The target is a type II toxin-antitoxin system RelE/ParE family toxin from Chitinophagaceae.

Target sequence: MPKYFITKKAVEDLTAIWEYTFETWSERQADKYYAMLAATFEQILEHPEMGKKYPEVDAGLMGLRVGKHIVFYRMMPANDIEVIRILHQSMDLKSRMEE

Starting antibody Fv, numbered sequentially along each chain: VH: QVQLVQSGAEVKKPGASVKVSCETSGYTFTSFAISWVRQAPGHGLEWMGWINPSSGKTNYAQKLQGRVTMTTDTSTSTAYMELRSLRSDDTAVYYCARHRLFGYKGYYWGQGTLVTVSS VL: DIQMTQSPSSVSASVGDRVTITCRASQGDYIIVAWFQHKPGKAPKLLIYADDKLQSGVPSRFSGSGSGTDFTLTISSLQPEDFATYYCQQFHSGTSTFGQGTRLEIK

The two are predicted to dock like this:
Amino acid sequence: MPKYFITKKAVEDLTAIWEYTFETWSERQADKYYAMLAATFEQILEHPEMGKKYPEVDAGLMGLRVGKHIVFYRMMPANDIEVIRILHQSMDLKSRMEE
Amino acid sequence: QVQLVQSGAEVKKPGASVKVSCETSGYTFTSFAISWVRQAPGHGLEWMGWINPSSGKTNYAQKLQGRVTMTTDTSTSTAYMELRSLRSDDTAVYYCARHRLFGYKGYYWGQGTLVTVSS
Amino acid sequence: DIQMTQSPSSVSASVGDRVTITCRASQGDYIIVAWFQHKPGKAPKLLIYADDKLQSGVPSRFSGSGSGTDFTLTISSLQPEDFATYYCQQFHSGTSTFGQGTRLEIK
Repeated sequence: MPKYFITKKAVEDLTAIWEYTFETWSERQADKYYAMLAATFEQILEHPEMGKKYPEVDAGLMGLRVGKHIVFYRMMPANDIEVIRILHQSMDLKSRMEE
Repeated sequence: QVQLVQSGAEVKKPGASVKVSCETSGYTFTSFAISWVRQAPGHGLEWMGWINPSSGKTNYAQKLQGRVTMTTDTSTSTAYMELRSLRSDDTAVYYCARHRLFGYKGYYWGQGTLVTVSS
Repeated sequence: DIQMTQSPSSVSASVGDRVTITCRASQGDYIIVAWFQHKPGKAPKLLIYADDKLQSGVPSRFSGSGSGTDFTLTISSLQPEDFATYYCQQFHSGTSTFGQGTRLEIK
């Protein structure tokens, strides 16, 4: 059965998004948005081809737009996926990916 | 405020089943995972598994695979854990806990349910 | 499932001491760790999440660190209320395990 693996940076990205959403809107909205982003990982496992290719950022990189963010992932052996980063659509993606 | 209220203590015979409930309040039920954790007398904490209420997806500890079923009822914001084919070493306090899926902030626990398995 | 080996299994310390507890995962990349305090008759209490982040309402004398397979909880200046059993919990690829616990006792 395919699995998803989440980088430390992606966990940090989720945390920062929650904090920003909490400060900007509410705890309820932050919790809902966080859950929506997290649920996307299962969707990617089921249909990994639904993302867009981002070769200009890094070779083999895929991205799926969710709300105002892009969930970046890469395919692994056995059809597993690696969730690499979750970045706001307006960010300098190449620069943030190299952090 | 977040609350998790569990069903009362149970006494069971070996071979029976037990189903523990965990009624939640004070948050959006489908936005968080529910884990089940138990502690046998004189032992440490043992993770049993978790359920995502929004999808119904479950993940169980390998030791318990085939004996445990976790479910939810979103209309009552209640999680359930059923353990089948009970043995004396299943005697423990059973906890439900709510937490965020990744990073695991916001871990709130129920009061615990003592399940005693004896002949 | 990934095994978490916690050490020491018990420690005897005095108020004011610095105490360090470690957990080692049996394998892996993508390990995320939380730390809990557990007192008899009470539910466990989250101290540290996501390896090194302090839970709201937890005193700043608690800190977490670690990377790869090795993780630590540090109590910088032990207080009377800190005598308890401490657990690490790892999360990896949809499953989880606890360490066996560390009992922190008053000397």

Every structure and binding outcome here is a computed prediction, with no experiment behind it.

## Mutant 1

If the binder carried light-chain Ile32→Asp/Ser93→Gln, would its predicted binding get stronger? No, it would weaken sharply. In the starting design, Ile32 in CDR-L1 rests against target Val11, and Ser93 in CDR-L3 against target Phe5. The mutant has no reliable pose, so its contacts cannot explain the loss. The starting design remains the incumbent, the best so far.

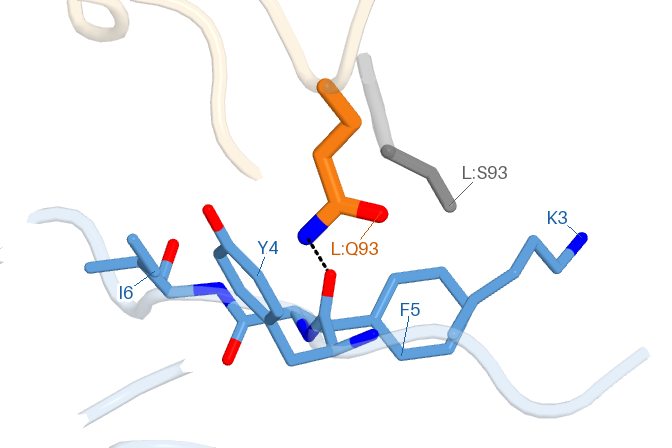
Light-chain Ser93→Gln near target Tyr4 and Phe5, with the old side chain gray, the new one orange and target residues blue. Only one of the repeated predictions is pictured each time, with dashes for its possible hydrogen bonds; the text counts only contacts that most of the models share.

## Mutant 2

Judge light-chain Tyr30→Arg/His92→Gly: does predicted binding drop? Yes, steeply. Tyr30 lies across target Phe5, Ile6, Thr7 and Glu82, hydrogen-bonding to the glutamate. Arginine offers only a salt bridge to Glu82, while Gly92 gives up histidine's contact with target Phe5. The pose shifts, and light-chain Ile31 loses its backbone hydrogen bond to target Lys8. One charge pair seems a poor trade for two rings on this strand.

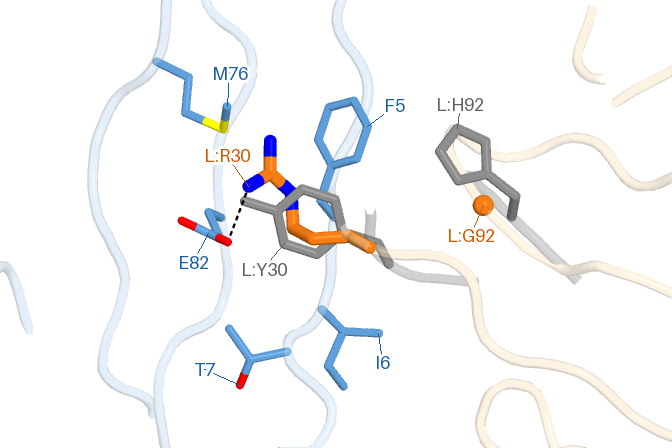
Light-chain Tyr30→Arg/His92→Gly beside target Phe5, Ile6, Thr7 and Glu82.

## Mutant 3

With heavy-chain Ser31→Tyr/Phe102→Ile, would you expect a stronger or weaker binder? Stronger. In CDR-H1, serine reaches only target Asp31, whereas tyrosine also covers target Lys32 and Ala35. In CDR-H3, Ile102 keeps phenylalanine's contacts with target Tyr4, Ile6, Leu14 and Phe41, and heavy-chain Leu101 takes over target Ala38. Wider coverage or a better hydrophobic fit could explain the gain. Both edits are carried forward.

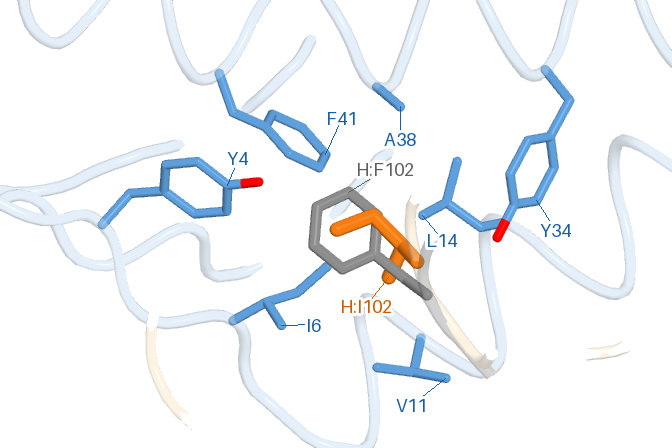
Heavy-chain Phe102→Ile among target Tyr4, Ile6, Leu14 and Phe41.

## Mutant 4

Is predicted binding increased, decreased or unchanged by heavy-chain Arg100→His with light-chain Ile31→Val? Increased. Histidine preserves the packing against target Trp18 and Tyr34 and adds a hydrogen bond to target Asp31, plausibly because its ring is both flat and polar. Heavy-chain Lys105 now meets Trp18 too. Val31 retains the backbone bond to target Lys8, which needs no particular side chain. This mutant becomes the incumbent.

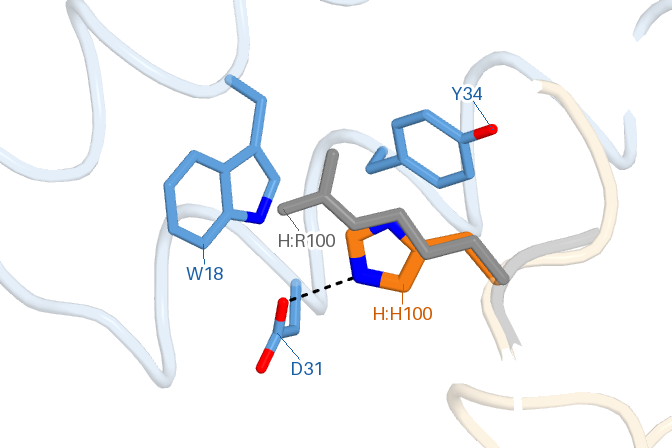
Heavy-chain Arg100→His beside target Trp18, Asp31 and Tyr34.

## Mutant 5

What is the predicted verdict on heavy-chain Phe32→Pro with light-chain Tyr30→Ile: tighter, looser or the same? Much looser. Phe32 packs against target Asp31 and Tyr30 spans target Phe5 to Thr7, but neither replacement holds a lasting contact. A new salt bridge from heavy-chain Arg98 to Asp31 apparently cannot make up for the two rings.

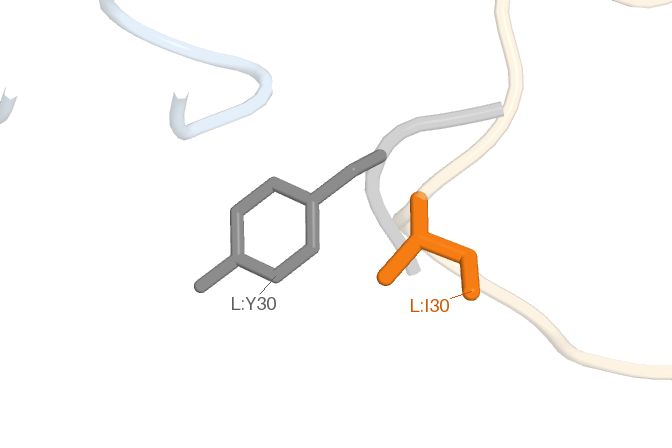
Light-chain Tyr30→Ile, with the old binder laid onto the new pose and no target residue near enough to draw.

## Mutant 6

If the binder carried heavy-chain Gly103→Thr/Lys105→Arg and light-chain His92→Tyr, would predicted binding strengthen? Yes, it would. Glycine only grazes target Val11 and Tyr34, whereas threonine packs against Tyr34 and hydrogen-bonds to it. Arg105 stays on target Trp18 and adds a salt bridge to target Asp31. Tyr92 keeps a ring on target Phe5.

Heavy-chain Ile102 lets go of target Tyr4, and the backbone bond to Tyr34 passes from it to heavy-chain Leu101. The added polar contacts may drive the gain, though no edit is tested alone. All three join the incumbent.

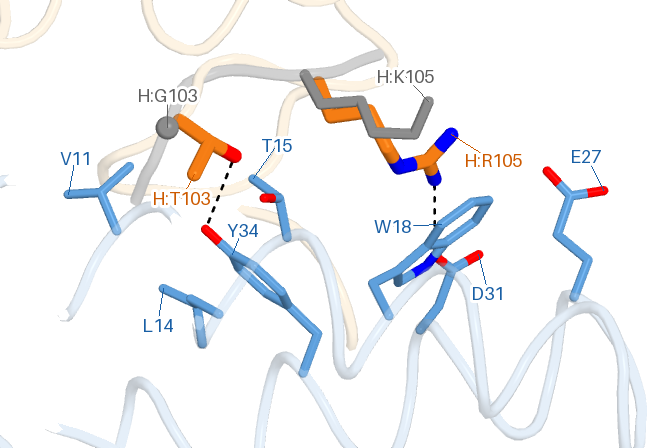
Heavy-chain Gly103→Thr/Lys105→Arg near target Trp18, Asp31 and Tyr34.

## Mutant 7

Consider heavy-chain Thr28→Gln with light-chain Tyr49→Gln/Lys53→Leu: does predicted binding drop? Yes. Gln28 touches target Arg28 but lacks threonine's hydrogen bond to it. Gln49, in the framework, loses a faint contact with target Thr15 and Glu19, and Leu53 brushes Thr15 just as lysine does. The missing bond may matter, as may light-chain Ser93 slipping off target Lys3.

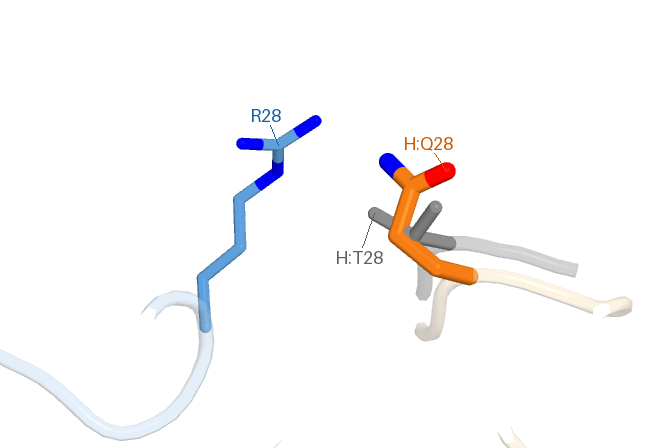
Heavy-chain Thr28→Gln beside target Arg28.

## Mutant 8

Should heavy-chain Tyr31→Asn with light-chain Tyr30→Ile/Val31→Glu give a stronger or weaker binder? Weaker, by prediction. Asn31 exchanges target Asp31 and Lys32 for Ala35, and Ile30 merely skims target Lys8. Glu31 gains a hydrogen bond to the backbone of target Ile6, and heavy-chain Asn52 and Ser55 bond to target Glu42. These gains seem not to repay the loss of both tyrosines and the bond to target Arg28.

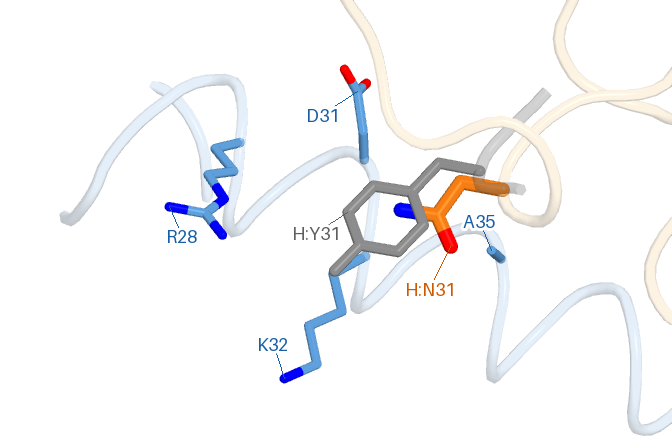
Heavy-chain Tyr31→Asn near target Asp31, Lys32 and Ala35.

## Mutant 9

How would you classify the predicted effect of light-chain Ile32→Asp/Phe91→Met/Ser93→Met on binding? Decreased. Asp32 stays on target Val11 and forms a salt bridge with target Lys8, while Met91 loses a marginal contact with target Tyr4. Met93 still meets target Lys3 and Phe5 but lacks the hydrogen bond that the incumbent's serine makes to Tyr4's backbone. That loss, or a charge beside nonpolar Val11, may be the cost.

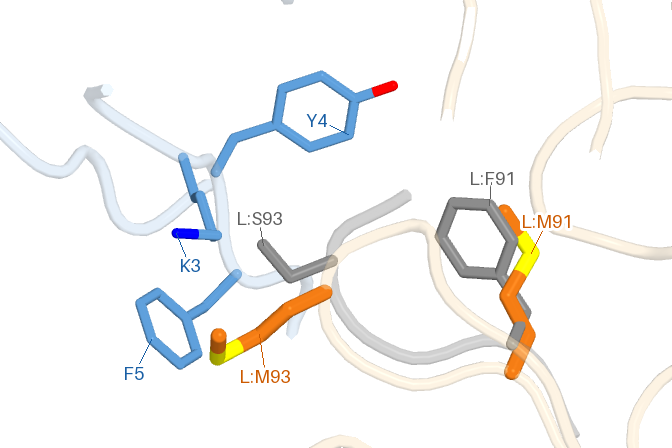
Light-chain Phe91→Met/Ser93→Met beside target Lys3, Tyr4 and Phe5.

## Mutant 10

Is light-chain Tyr30→Glu/Ala50→Thr predicted to bind tighter, looser or the same? Looser. Glu30 settles on target Thr7 and Lys8, bonding to the lysine's backbone, but abandons target Phe5, Ile6 and Glu82. Light-chain Ser93 also loses its bond to target Tyr4. Thr50 is as peripheral to target Val11 and Thr15 as alanine, so the missing tyrosine is the likelier cause.

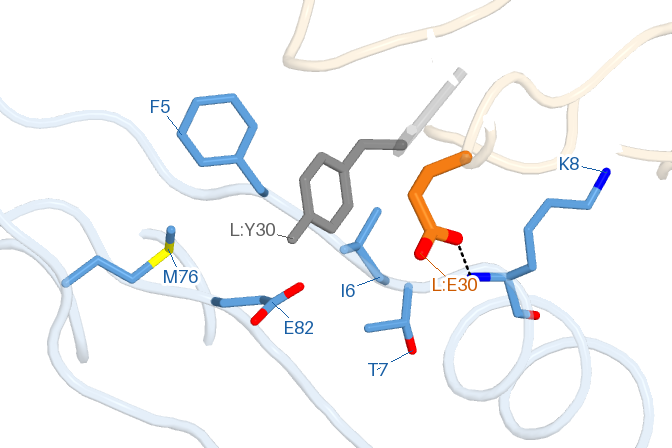
Light-chain Tyr30→Glu near target Phe5, Thr7, Lys8 and Glu82.

## Mutant 11

Would heavy-chain His100→Phe/Arg105→Val make predicted binding stronger? No, it would weaken instead. Phenylalanine packs against target Trp18, Asp31 and Tyr34 but cannot hydrogen-bond to the aspartate. Valine loses both arginine's salt bridge to Asp31 and its contact with Trp18. This patch appears to need polar partners as well as packing.

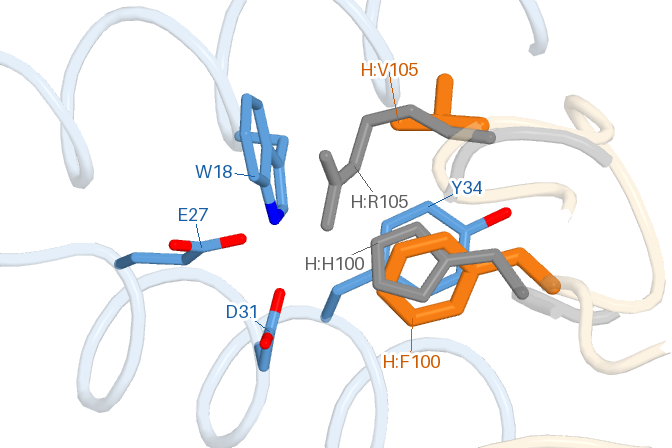
Heavy-chain His100→Phe/Arg105→Val beside target Trp18, Asp31 and Tyr34.

## Mutant 12

Judge light-chain Ile32→Leu/Ser93→Gly: does predicted binding fall? No, it holds about steady. Leucine takes isoleucine's place on target Val11. Glycine only brushes target Lys3, Tyr4 and Phe5, so serine's hydrogen bond appears dispensable here, and its loss alone may not explain mutant 9. The incumbent stays.

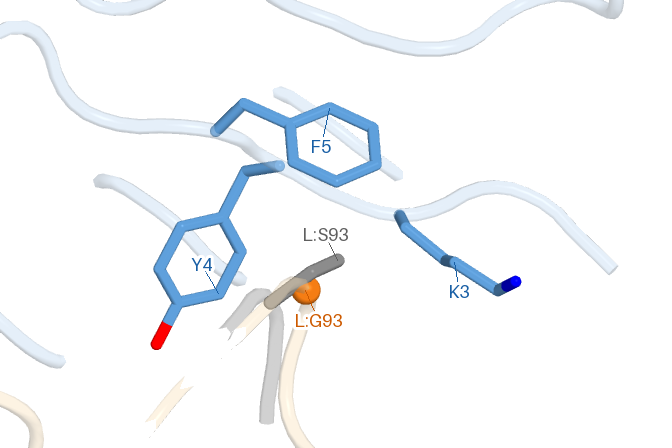
Light-chain Ser93→Gly beside target Lys3, Tyr4 and Phe5.

## Mutant 13

With light-chain Ile32→Leu/Phe91→His, would you expect a stronger or weaker binder? Neither; the prediction is comparable to the incumbent's. Leu32 keeps target Val11 and also reaches target Lys8, while His91 gives up only a glancing contact with target Tyr4. With the hydrophobic contact preserved, little seems to change, and neither edit is kept.

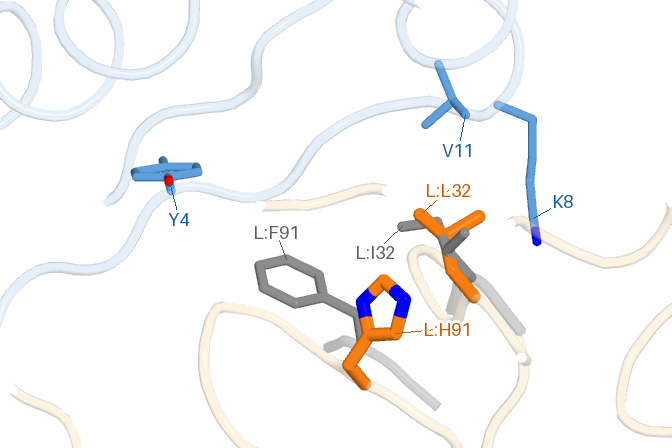
Light-chain Ile32→Leu/Phe91→His near target Tyr4, Lys8 and Val11.

## Mutant 14

Do heavy-chain Phe32→Asp and light-chain Tyr30→Thr/Tyr49→Lys leave predicted binding increased, decreased or unchanged? Greatly decreased. Asp32 replaces a ring with a negative charge beside target Asp31, which probably repels it. Thr30 scarcely reaches target Ile6, Thr7 and Glu82, and Lys49 loses tyrosine's faint contacts. Heavy-chain Thr103 comes off target Tyr34, and light-chain Val31 loses its bond to target Lys8.

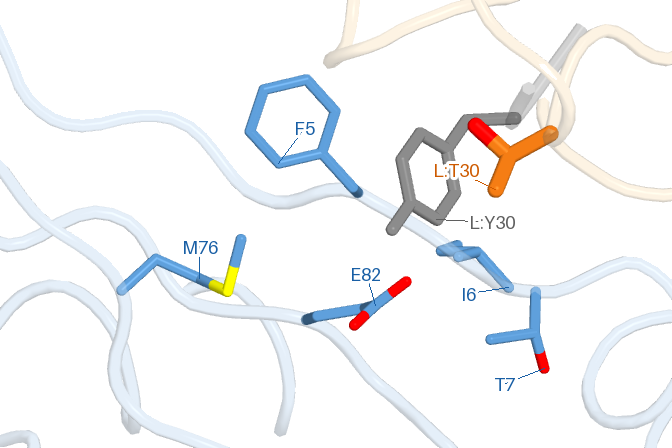
Light-chain Tyr30→Thr near target Phe5, Ile6, Thr7 and Glu82.

## Mutant 15

Give a verdict on heavy-chain Phe32→Arg with light-chain Tyr30→Ile/Ser93→Gly: is predicted binding tighter, looser or the same? Looser. Arg32 trades packing on target Asp31 for salt bridges to it and target Glu27. Ile30 keeps target Phe5 and Ile6 but loses Thr7 and Glu82, Gly93 barely meets the strand, and the backbone bond to target Lys8 disappears. Since Gly93 is tolerated in mutant 12, suspicion falls on the lost rings.

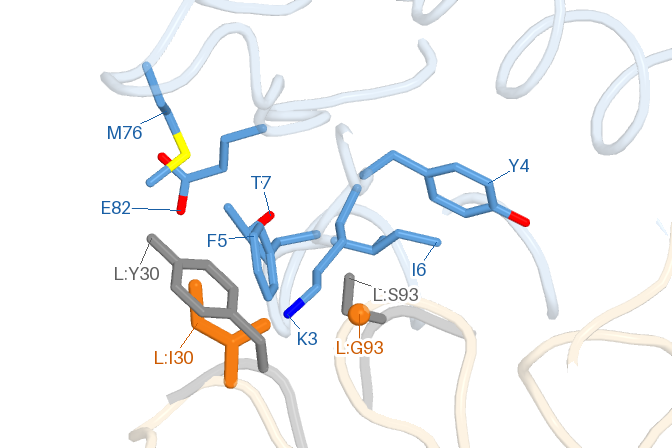
Light-chain Tyr30→Ile/Ser93→Gly along target Lys3 to Thr7, near Glu82.

## What the target wants

The best design is mutant 6, with a confidently modelled interface and far better predicted binding than the start. It carries heavy-chain Ser31→Tyr/Arg100→His/Phe102→Ile/Gly103→Thr/Lys105→Arg and light-chain Ile31→Val/His92→Tyr.

Final sequence: VH: QVQLVQSGAEVKKPGASVKVSCETSGYTFTYFAISWVRQAPGHGLEWMGWINPSSGKTNYAQKLQGRVTMTTDTSTSTAYMELRSLRSDDTAVYYCARHHLITYRGYYWGQGTLVTVSS VL: DIQMTQSPSSVSASVGDRVTITCRASQGDYVIVAWFQHKPGKAPKLLIYADDKLQSGVPSRFSGSGSGTDFTLTISSLQPEDFATYYCQQFYSGTSTFGQGTRLEIK

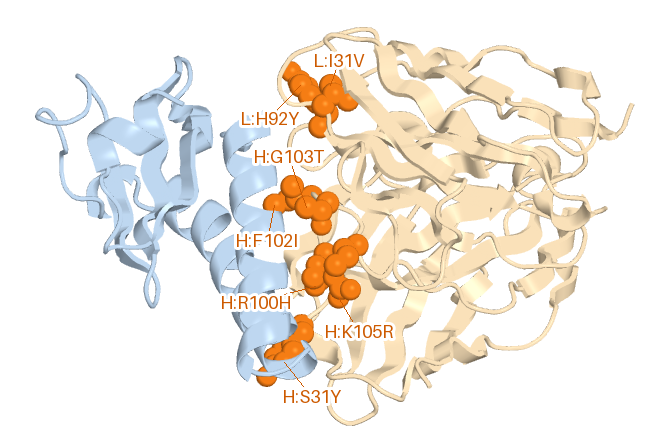
The final complex, with the target pale blue, the binder pale orange and side chains that differ from the start as orange spheres.

On the heavy chain, the predictions favor a hydrophobic Ile102 against target Ile6, Leu14 and Phe41. Around target Trp18, Asp31 and Tyr34, they favor side chains that both pack and make polar bonds: His100, Thr103 and Arg105. Heavy-chain Tyr31 and Phe32 add aromatic cover over the target's Asp31, and Thr28 supplies a hydrogen bond to target Arg28.

On the light chain, they favor Tyr30 across target Phe5 to Thr7 and Glu82, a ring at position 92 against Phe5, and isoleucine or leucine at 32 against target Val11. The backbone of light-chain Val31 and the side chain of Asp51 hold target Lys8. Positions 91 and 93 tolerate some change.

The predictions argue against aspartate at position 32 of either chain, against making heavy-chain 100 and 105 both nonpolar, and against trading aromatic packing for a salt bridge. Every mutant lacking light-chain Tyr30 is predicted to bind worse, although each also carries other edits.